# Editing an antibody Fv against the bacterial UPF0235 protein ENK20_03935

Target sequence: MAAGASWCRWEDGDLLVQVRVQPRARHDAIEGVRAGRLLVRVTAPPAEGRANAAVARLLARACGVAPSRVELVRGAGGREKTLRVRGARRLPWEGGPA

Starting Fv, numbered sequentially along each chain: VH: QVQLQESGPGLVKPSETLSLTCTVSGGSISSSSYFWGWIRQPPGKGLEWIGSIYLRGVTDYNPSLKSRVTISVDTSKNQFSLKMNSMTAADTAVYYCARGDSVIDGSGIYYSYDAFAYWGQGTLVTVSS VL: QSALTQPPSVSGAPGQRVAISCTGSSANIGADNGVHWYQQLPRTAPKLLIYGNNKRPSGVPDRFSGSQSGTSASLVITGLQPEDEADYFCQSRDSDGQHQVFGTGTKVTVL

Here is the predicted structure of the unmutated complex.
């Protein structure tokens, strides 16, 4: 697995995940990798950081960690975001770097 | 299909260290999709989770056992192991190794449920002098 | 920490419905991390029966169903058959998702 070419990478034991977020979806879901980003749907609206919090919680569940271990690193106001996961127990989707 | 087999001594003296190994066949222990656990069951009693080992060697242990338990992986042998120090009669139990599956749902929602989908047959460990 | 509470035993005649409760707290079942159920036939290893509250692995008959509400979960067996006589255990993670906790176990007896 090549670093920097994939939707996620390891950085000093943390997992960095590139996502594209669709707020106001019918269901919370992780729907796969498209155009180098993990597609994430959340029911939460984009207002007041609610979508960001919902994405962090969903990603935490997928990686087997508490939500407090997931931090938004980049893209707070946009749909393309980078999140950091400390102590990930597993990858949130197939095809990521081991 | 994946198979798990426990191996190790069936008899351990009080105060000594238990060392058990789980050999994995029909699948790779290095897969990023799975985690590996040890669970025990005293005769006639319920199941007790001892601990699990995850991707990149991250471990979680039962808080009541954490001070005397170590779980590790040997990828070259496709095995993971349990060491438990300071054994007492209360540790007499059947010890199971198991594989936890991070993706069990085929419905199109990619959820991690952390259920132990595959188990070894178990090995009885008796702590006696 | 604490085991999830299950009734020690339940019984039913062939063809009947039985339900097994699994009671936890906000720190485990109530954290909505999914409740799993295992069947343990006499002198055998546990077998995963239900995962994620209500999902069945391939090969598990649809007469087994599960549900979760609040801090409790339930396993229901309809059309009870003699081969269903076994011990049943629920399992949940704690609110941090780091520690696994099993239920105390329920023996199902087929009359």
């Amino acid at each position: 697995m090549a670093a920097g070419a994939s939707w996620c990478r390891w950085e000093d034991g943390d997992l960095l995940v590139q996502v594209r977020v669709q707020p106001r979806a019918r269901h919370d879901a992780i729907e796969g990798v498209r155009a180098g980003r993990l597609l994430v749907r959340v029911t939460a609206p984009p207002a007041e950081g609610r979508a960001n919090a919902a994405v962090a919680r969903l990603l935490a569940r997928a990686c087997g960690v508490a939500p407090s271990r997931v931090e938004l690193v980049r893209g707070a106001g946009g749909r393309e975001k980078t999140l950091r996961v400390r102590g990930a127990r597993r990858l949130p989707w197939e095809g990521g770097p081991a | 299909q994946v198979q798990l087999q426990e191996s190790g001594p069936g008899l351990v003296k009080p105060s000594e260290t238990l060392s058990l190994t789980c050999t994995v066949s029909g699948g790779s222990i290095s897969s990023s999709s799975y985690f590996w656990g040890w669970i025990r069951q005293p005769p006639g009693k319920g199941l007790e989770w001892i601990g699990s080992i995850y991707l990149r060697g991250v471990t979680d242990y039962n808080p009541s056992l954490k001070s005397r338990v170590t779980i590790s992986v040997d990828t070259s042998k496709n095995q993971f192991s349990l060491k438990m120090n300071s054994m007492t009669a209360a540790d007499t139990a059947v010890y199971y190794c198991a594989r936890g599956d991070s993706v069990i749902d085929g419905s199109g929602i990619y959820y991690s449920y952390d259920a132990f989908a595959y188990w070894g047959q178990g090995t009885l460990v008796t702590v006696s002098s | 920490q604490s085991a999830l509470t299950q009734p020690p035993s339940v019984s039913g005649a062939p063809g009947q419905r039985v339900a097994i409760s699994c009671t936890g707290s906000s720190a485990n079942i109530g954290a909505d991390n999914g409740v799993h159920w295992y069947q343990q036939l006499p002198r055998t290893a546990p077998k995963l029966l239900i995962y994620g509250n209500n999902k069945r692995p391939s090969g598990v008959p649809d007469r087994f169903s599960g549900s979760q509400s609040g801090t409790s979960a339930s396993l229901v067996i309809t059309g009870l058959q003699p081969e269903d006589e076994a011990d049943y255990f629920c399992q949940s993670r704690d609110s941090d998702g780091q520690h696994q906790v099993f239920g105390t176990g329920t023996k199902v007896t087929v009359l």

All structures and binding effects here were computed rather than measured, so read each as a prediction.

## Round 1

Judged against the starting design, the first incumbent, heavy S102->Y + light R93->D had a looser predicted hold on the target. Heavy S102 in CDR-H3 had rested against target R90, while light R93 in CDR-L3 had grazed target G64. The variant could not be placed reliably, leaving it unclear whether the added bulk or the charge reversal was responsible.

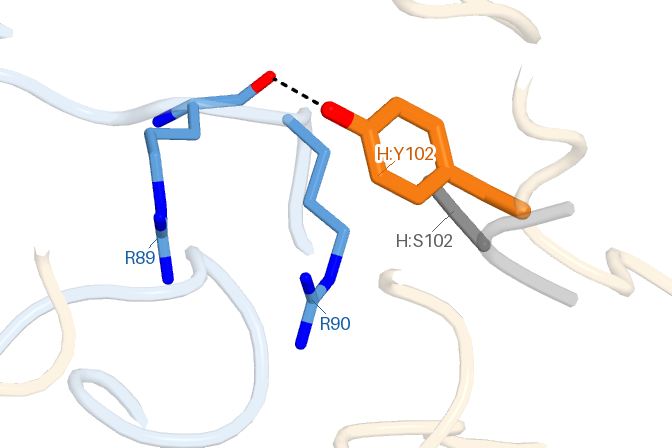
Heavy S102->Y near target R89 and R90, with the old side chain gray, the new one orange and target residues blue. Each close-up shows one of several predicted models, with close polar atoms joined by dashes; the text follows the consensus of the predictions, so the two can differ.

## Round 2

With heavy L55->S, the binder was predicted to bind less tightly. This CDR-H2 leucine had nestled against target W10, R89 and R90. No dependable pose emerged, but a small, polar serine probably could not replace leucine's nonpolar contact with the tryptophan ring and arginine stems.

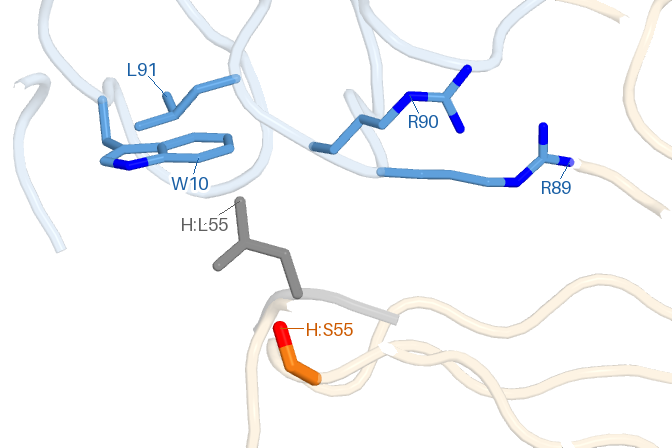
Heavy L55->S beside target W10, R89, R90 and L91.

## Round 3

Heavy L55->Y + heavy R56->Y + heavy D60->M + light R93->Q was computed to be unfavorable for binding. In CDR-H2, heavy R56 had lain against target W10 and hydrogen-bonded to the backbone of target A98, while heavy D60 had formed a salt bridge with target R89. Methionine cannot keep that charge pair, a plausible cost, although the new contacts were uncertain.

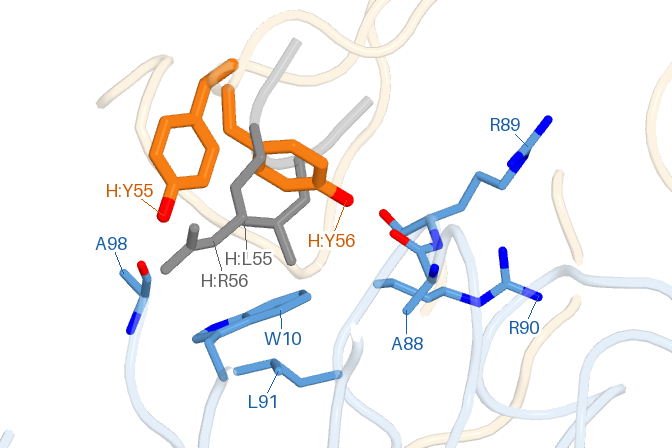
Heavy R56->Y + heavy L55->Y, overlaid on the earlier pose near target W10, R89 and A98.

## Round 4

In silico, the affinity of heavy Y54->N + heavy S102->G + heavy Y111->F + light R93->I declined relative to the incumbent. Heavy Y54 in CDR-H2 had leaned on target R89, whereas heavy Y111 had only brushed target R61. Aromatic rings suit arginine's flat, charged end, so losing heavy Y54 may have hurt, but no trustworthy pose supported this.

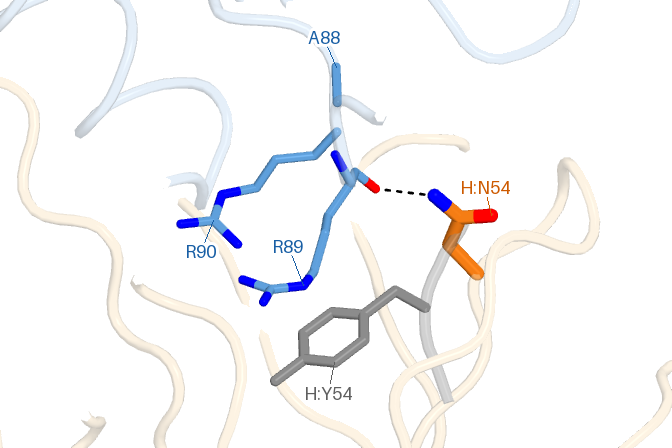
Heavy Y54->N beside target A88, R89 and R90.

## Round 5

Introducing heavy L55->F + heavy R56->N + heavy S112->L + light Q98->Y lowered the predicted affinity. Heavy S112 in CDR-H3 had touched target A62 and hydrogen-bonded to target R90. Leucine lacks that hydroxyl and needs more room, but with the pose unresolved, altering both partners of target W10 was an equally plausible cause.

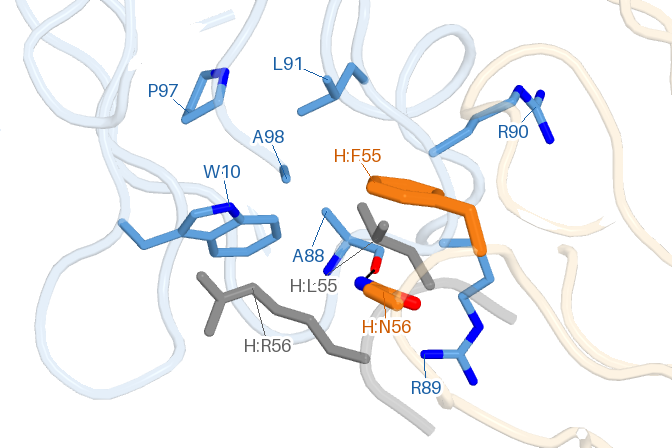
Heavy L55->F + heavy R56->N near target W10, R89, R90 and A98.

## Round 6

Heavy L55->F + heavy R56->Y + heavy S102->G + light N33->T likely made a poorer binder than the incumbent, as modelled. Light N33 had made no lasting contact, while the heavy residues had met target W10, R89, R90 and A98 between them. Suspicion therefore fell on the heavy edits, though the variant's placement was uncertain.

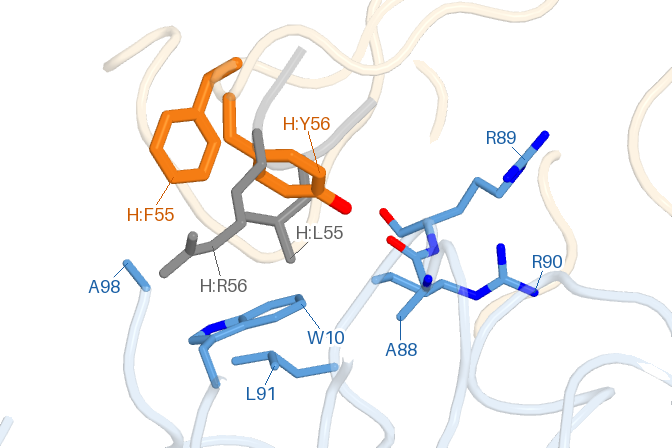
Heavy R56->Y + heavy L55->F, overlaid on the earlier pose near target W10, R90 and A98.

## Round 7

Judged against the incumbent, heavy S32->G + heavy Y54->K + heavy R56->P + heavy S102->A had a looser computed hold. No clear binding mode emerged. Lysine may have been repelled by target R89, where tyrosine had packed, and proline could not supply arginine's hydrogen bond to target A98.

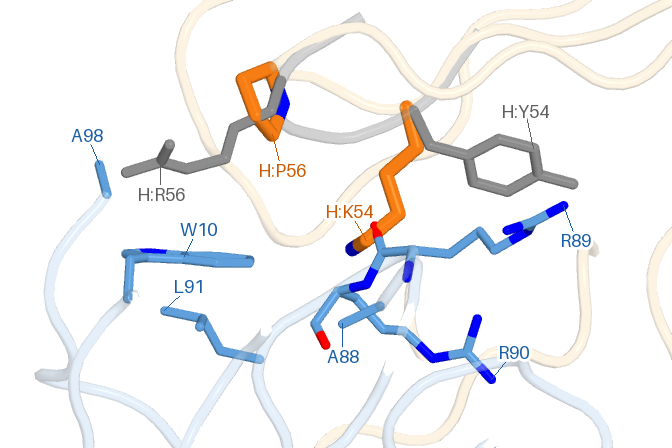
Heavy R56->P + heavy Y54->K, overlaid on the earlier pose near target W10, R89 and A98.

## Round 8

With heavy Y54->P, the binder was expected to bind less tightly. Its pose was unreliable, but like asparagine and lysine before it, proline removed the ring that had met target R89. That suggested the ring mattered, although proline may also have distorted CDR-H2.

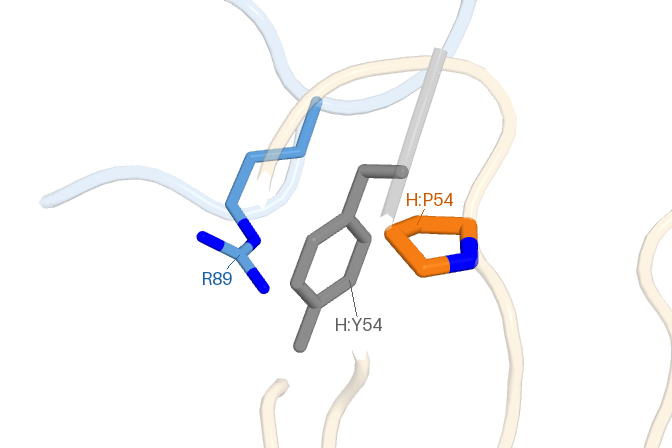
Heavy Y54->P beside target R89.

## Round 9

Heavy V58->I was computed to be favorable for binding. The CDR-H2 valine had only skimmed target A88 and R89, whereas isoleucine settled against target G87 and R89. One extra carbon apparently improved the fit to this loop, even though heavy S112 lost its hydrogen bond to target R90. The edit was carried forward.

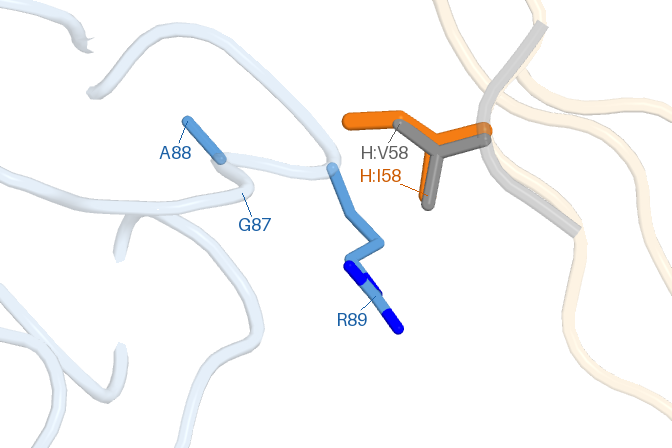
Heavy V58->I beside target G87, A88 and R89.

## Round 10

In silico, the affinity of heavy S102->N + heavy G108->H + heavy S112->G + light S95->Y improved over the incumbent. Heavy N102 still lay against target R90, heavy H108 still grazed target A29 and I30, and heavy position 112 remained without a steady partner. Light Y95 in CDR-L3 gained a faint touch on target A66. These small differences did not explain the gain, but all four edits entered the incumbent.

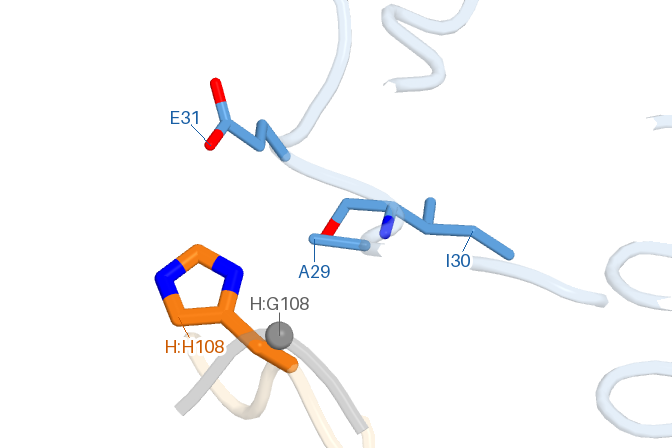
Heavy G108->H beside target A29, I30 and E31.

## Round 11

Introducing heavy Y54->R + heavy T59->F + light R93->L + light Y95->H sharply lowered the predicted affinity. In the incumbent, light R93 had hydrogen-bonded to the backbone of target G64, which a leucine side chain cannot do. Heavy R54 also risked repelling target R89. Both explanations remained inferences, since the variant had no convincing pose.

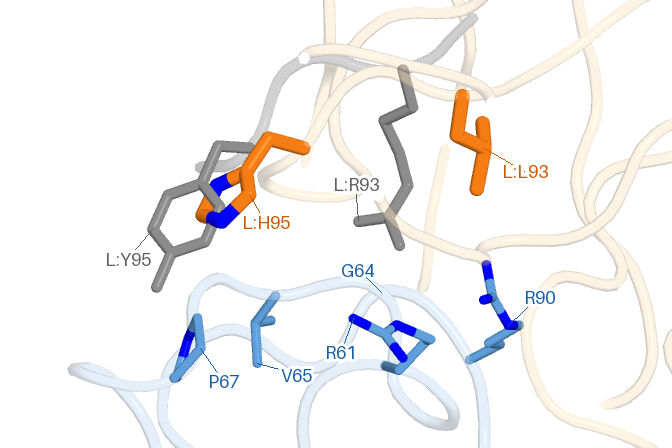
Light R93->L + light Y95->H near target R61, G64, P67 and R90.

## Round 12

Heavy S32->H + heavy R56->F + heavy I104->L + light D32->H likely made a far poorer binder, as modelled. The pose changed: heavy H32 hydrogen-bonded to target E71 and R84, and heavy F56 met target E11 and L16 instead of W10 and A98. Heavy position 104 lost its packing on target W93, and light position 32 its salt bridge with target R61. The new contacts apparently did not repay those losses.

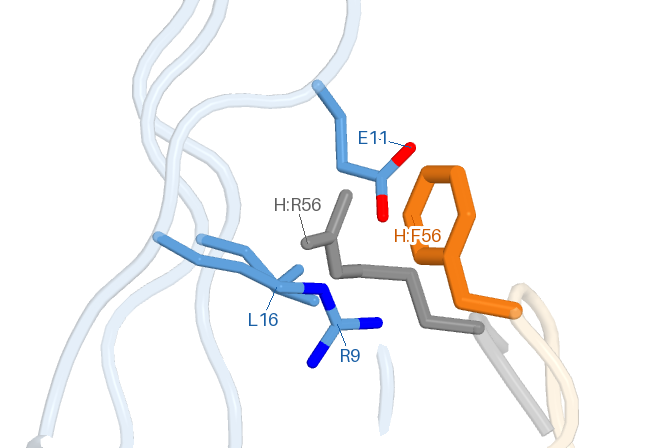
Heavy R56->F near target R9, E11 and L16, with the old binder overlaid on the new pose.

## Round 13

Judged against the incumbent, the predicted hold of heavy S107->I + heavy D114->L was neither firmer nor looser. In CDR-H3, heavy L114 replaced a salt bridge to target R90 with packing, and heavy I107 lost serine's glancing contact with target I30 and W93. Heavy N102 and H108 gained hydrogen bonds to target R90 and E94, respectively, perhaps compensating. The salt bridge seemed replaceable, but neither edit was kept.

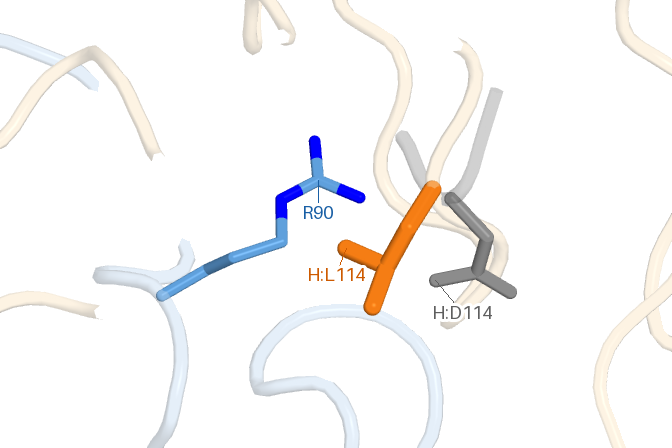
Heavy D114->L beside target R90.

## Round 14

With light Y95->S, a return to the starting residue, the binder was predicted to bind less tightly. The faint contact with target A66 vanished, as did the salt bridge between light D32 and target R61. This isolated edit suggested that tyrosine contributed more than its slight contact implied, perhaps by positioning neighboring loops.

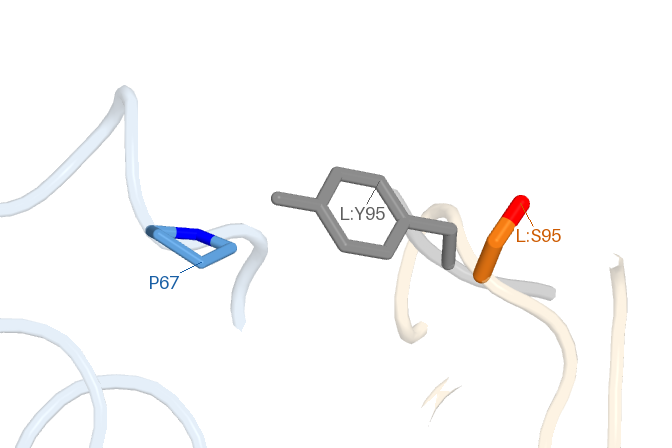
Light Y95->S beside target P67.

## Round 15

Heavy D114->A + light Y95->F was computed to be strongly favorable for binding. Heavy A114 packed against target R90 in place of the salt bridge, while light F95 kept a ring grazing target A66. In CDR-H1, heavy S32 gained packing and a backbone-to-backbone hydrogen bond with target L91, and heavy F35 reached target R90.

Heavy N102 stopped packing on target R90, and light D32 lost its salt bridge to target R61, so that bridge alone was unlikely to explain round 14. Alanine, smaller than aspartate or leucine, may have allowed a closer fit, but neither edit was tested alone. Both were carried forward.

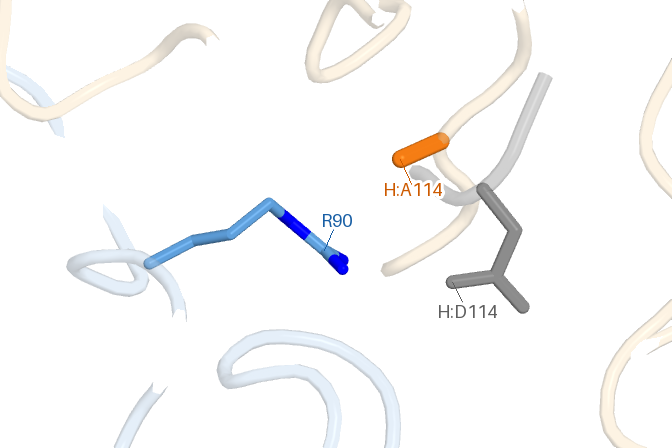
Heavy D114->A beside target R90, with the old binder overlaid on the new pose.

## Round 16

In silico, the affinity of heavy D60->F + heavy Y110->T declined steeply relative to the incumbent. Heavy Y110 in CDR-H3 had sat among target I30, A62, P92 and W93 and hydrogen-bonded to target R90. Threonine was probably too short to fill that space, and phenylalanine could not preserve heavy D60's salt bridge with target R89. The new arrangement could not be established.

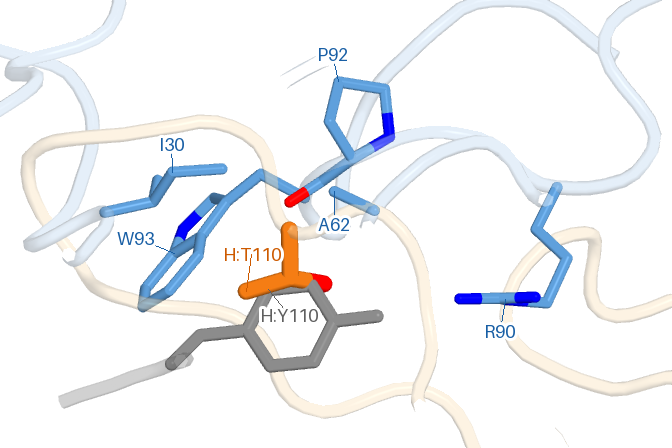
Heavy Y110->T, overlaid on the earlier pose among target I30, A62, R90, P92 and W93.

## Round 17

Introducing heavy Y113->R + light D96->W greatly lowered the expected affinity. Heavy Y113 had rested on target R61, in a helix, and light D96 had just reached target A66. Repulsion between arginines or crowding by tryptophan could have been responsible, but there was no reliable structure to distinguish them.

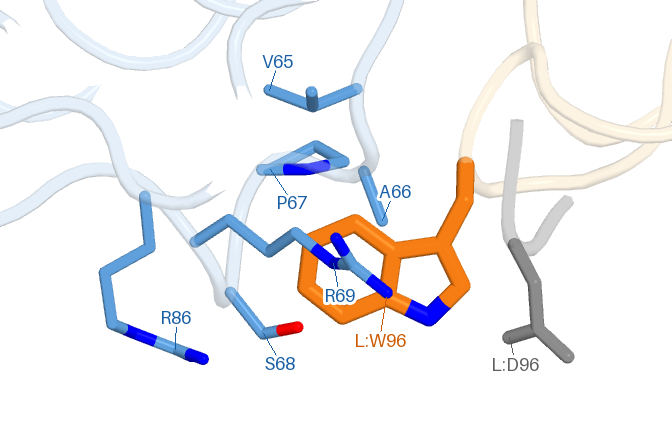
Light D96->W, overlaid on the earlier pose near target A66, P67, R69 and R86.

## Round 18

Heavy Y54->D + heavy L55->P + heavy I58->E + light N33->R likely made a much poorer binder, by prediction. All three heavy residues had packed around target R89. Although the variant's pose was undetermined, the result suggested that acids offered to this arginine could not make up for lost packing and a possible proline kink.

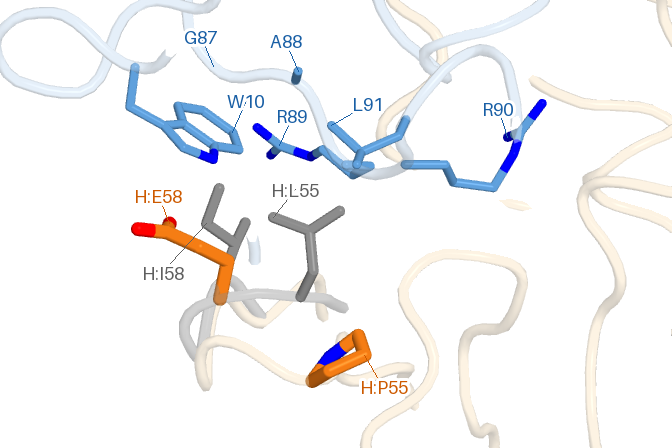
Heavy L55->P + heavy I58->E, overlaid on the earlier pose near target W10, G87, R89 and R90.

## The final design and what the target wants

The best design came from round 15 and was predicted to bind far better than the start. It carried heavy V58->I + heavy S102->N + heavy G108->H + heavy S112->G + heavy D114->A + light S95->F.

Final sequence: VH: QVQLQESGPGLVKPSETLSLTCTVSGGSISSSSYFWGWIRQPPGKGLEWIGSIYLRGITDYNPSLKSRVTISVDTSKNQFSLKMNSMTAADTAVYYCARGDNVIDGSHIYYGYAAFAYWGQGTLVTVSS VL: QSALTQPPSVSGAPGQRVAISCTGSSANIGADNGVHWYQQLPRTAPKLLIYGNNKRPSGVPDRFSGSQSGTSASLVITGLQPEDEADYFCQSRDFDGQHQVFGTGTKVTVL

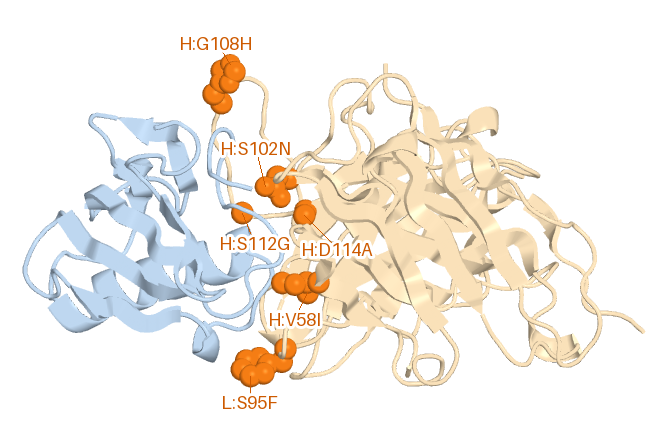
The whole final complex, with the target pale blue, the binder pale orange and side chains that differ from the start as orange spheres.

The predictions favored close packing around the target's arginine-bearing loop. For target R89, that meant an aromatic at heavy 54, leucine at heavy 55, isoleucine at heavy 58 and an acid at heavy 60, with heavy R56 reaching target W10 and A98 nearby. Target R90 needed no salt bridge: it took packing from heavy F35 and the small A114, and hydrogen bonds from heavy N102, Y110 and the G112 backbone.

Elsewhere, the favored design kept heavy Y110 and I104 against target W93, heavy Y113 on target R61, light R93 bonded to the target G64 backbone, and tyrosine's six-membered ring, as phenylalanine, at light 95. Though mostly from combined edits, the predictions argued against prolines in CDR-H2, positive charges replacing the tyrosines that met target arginines, and trading well-packed side chains for short polar ones.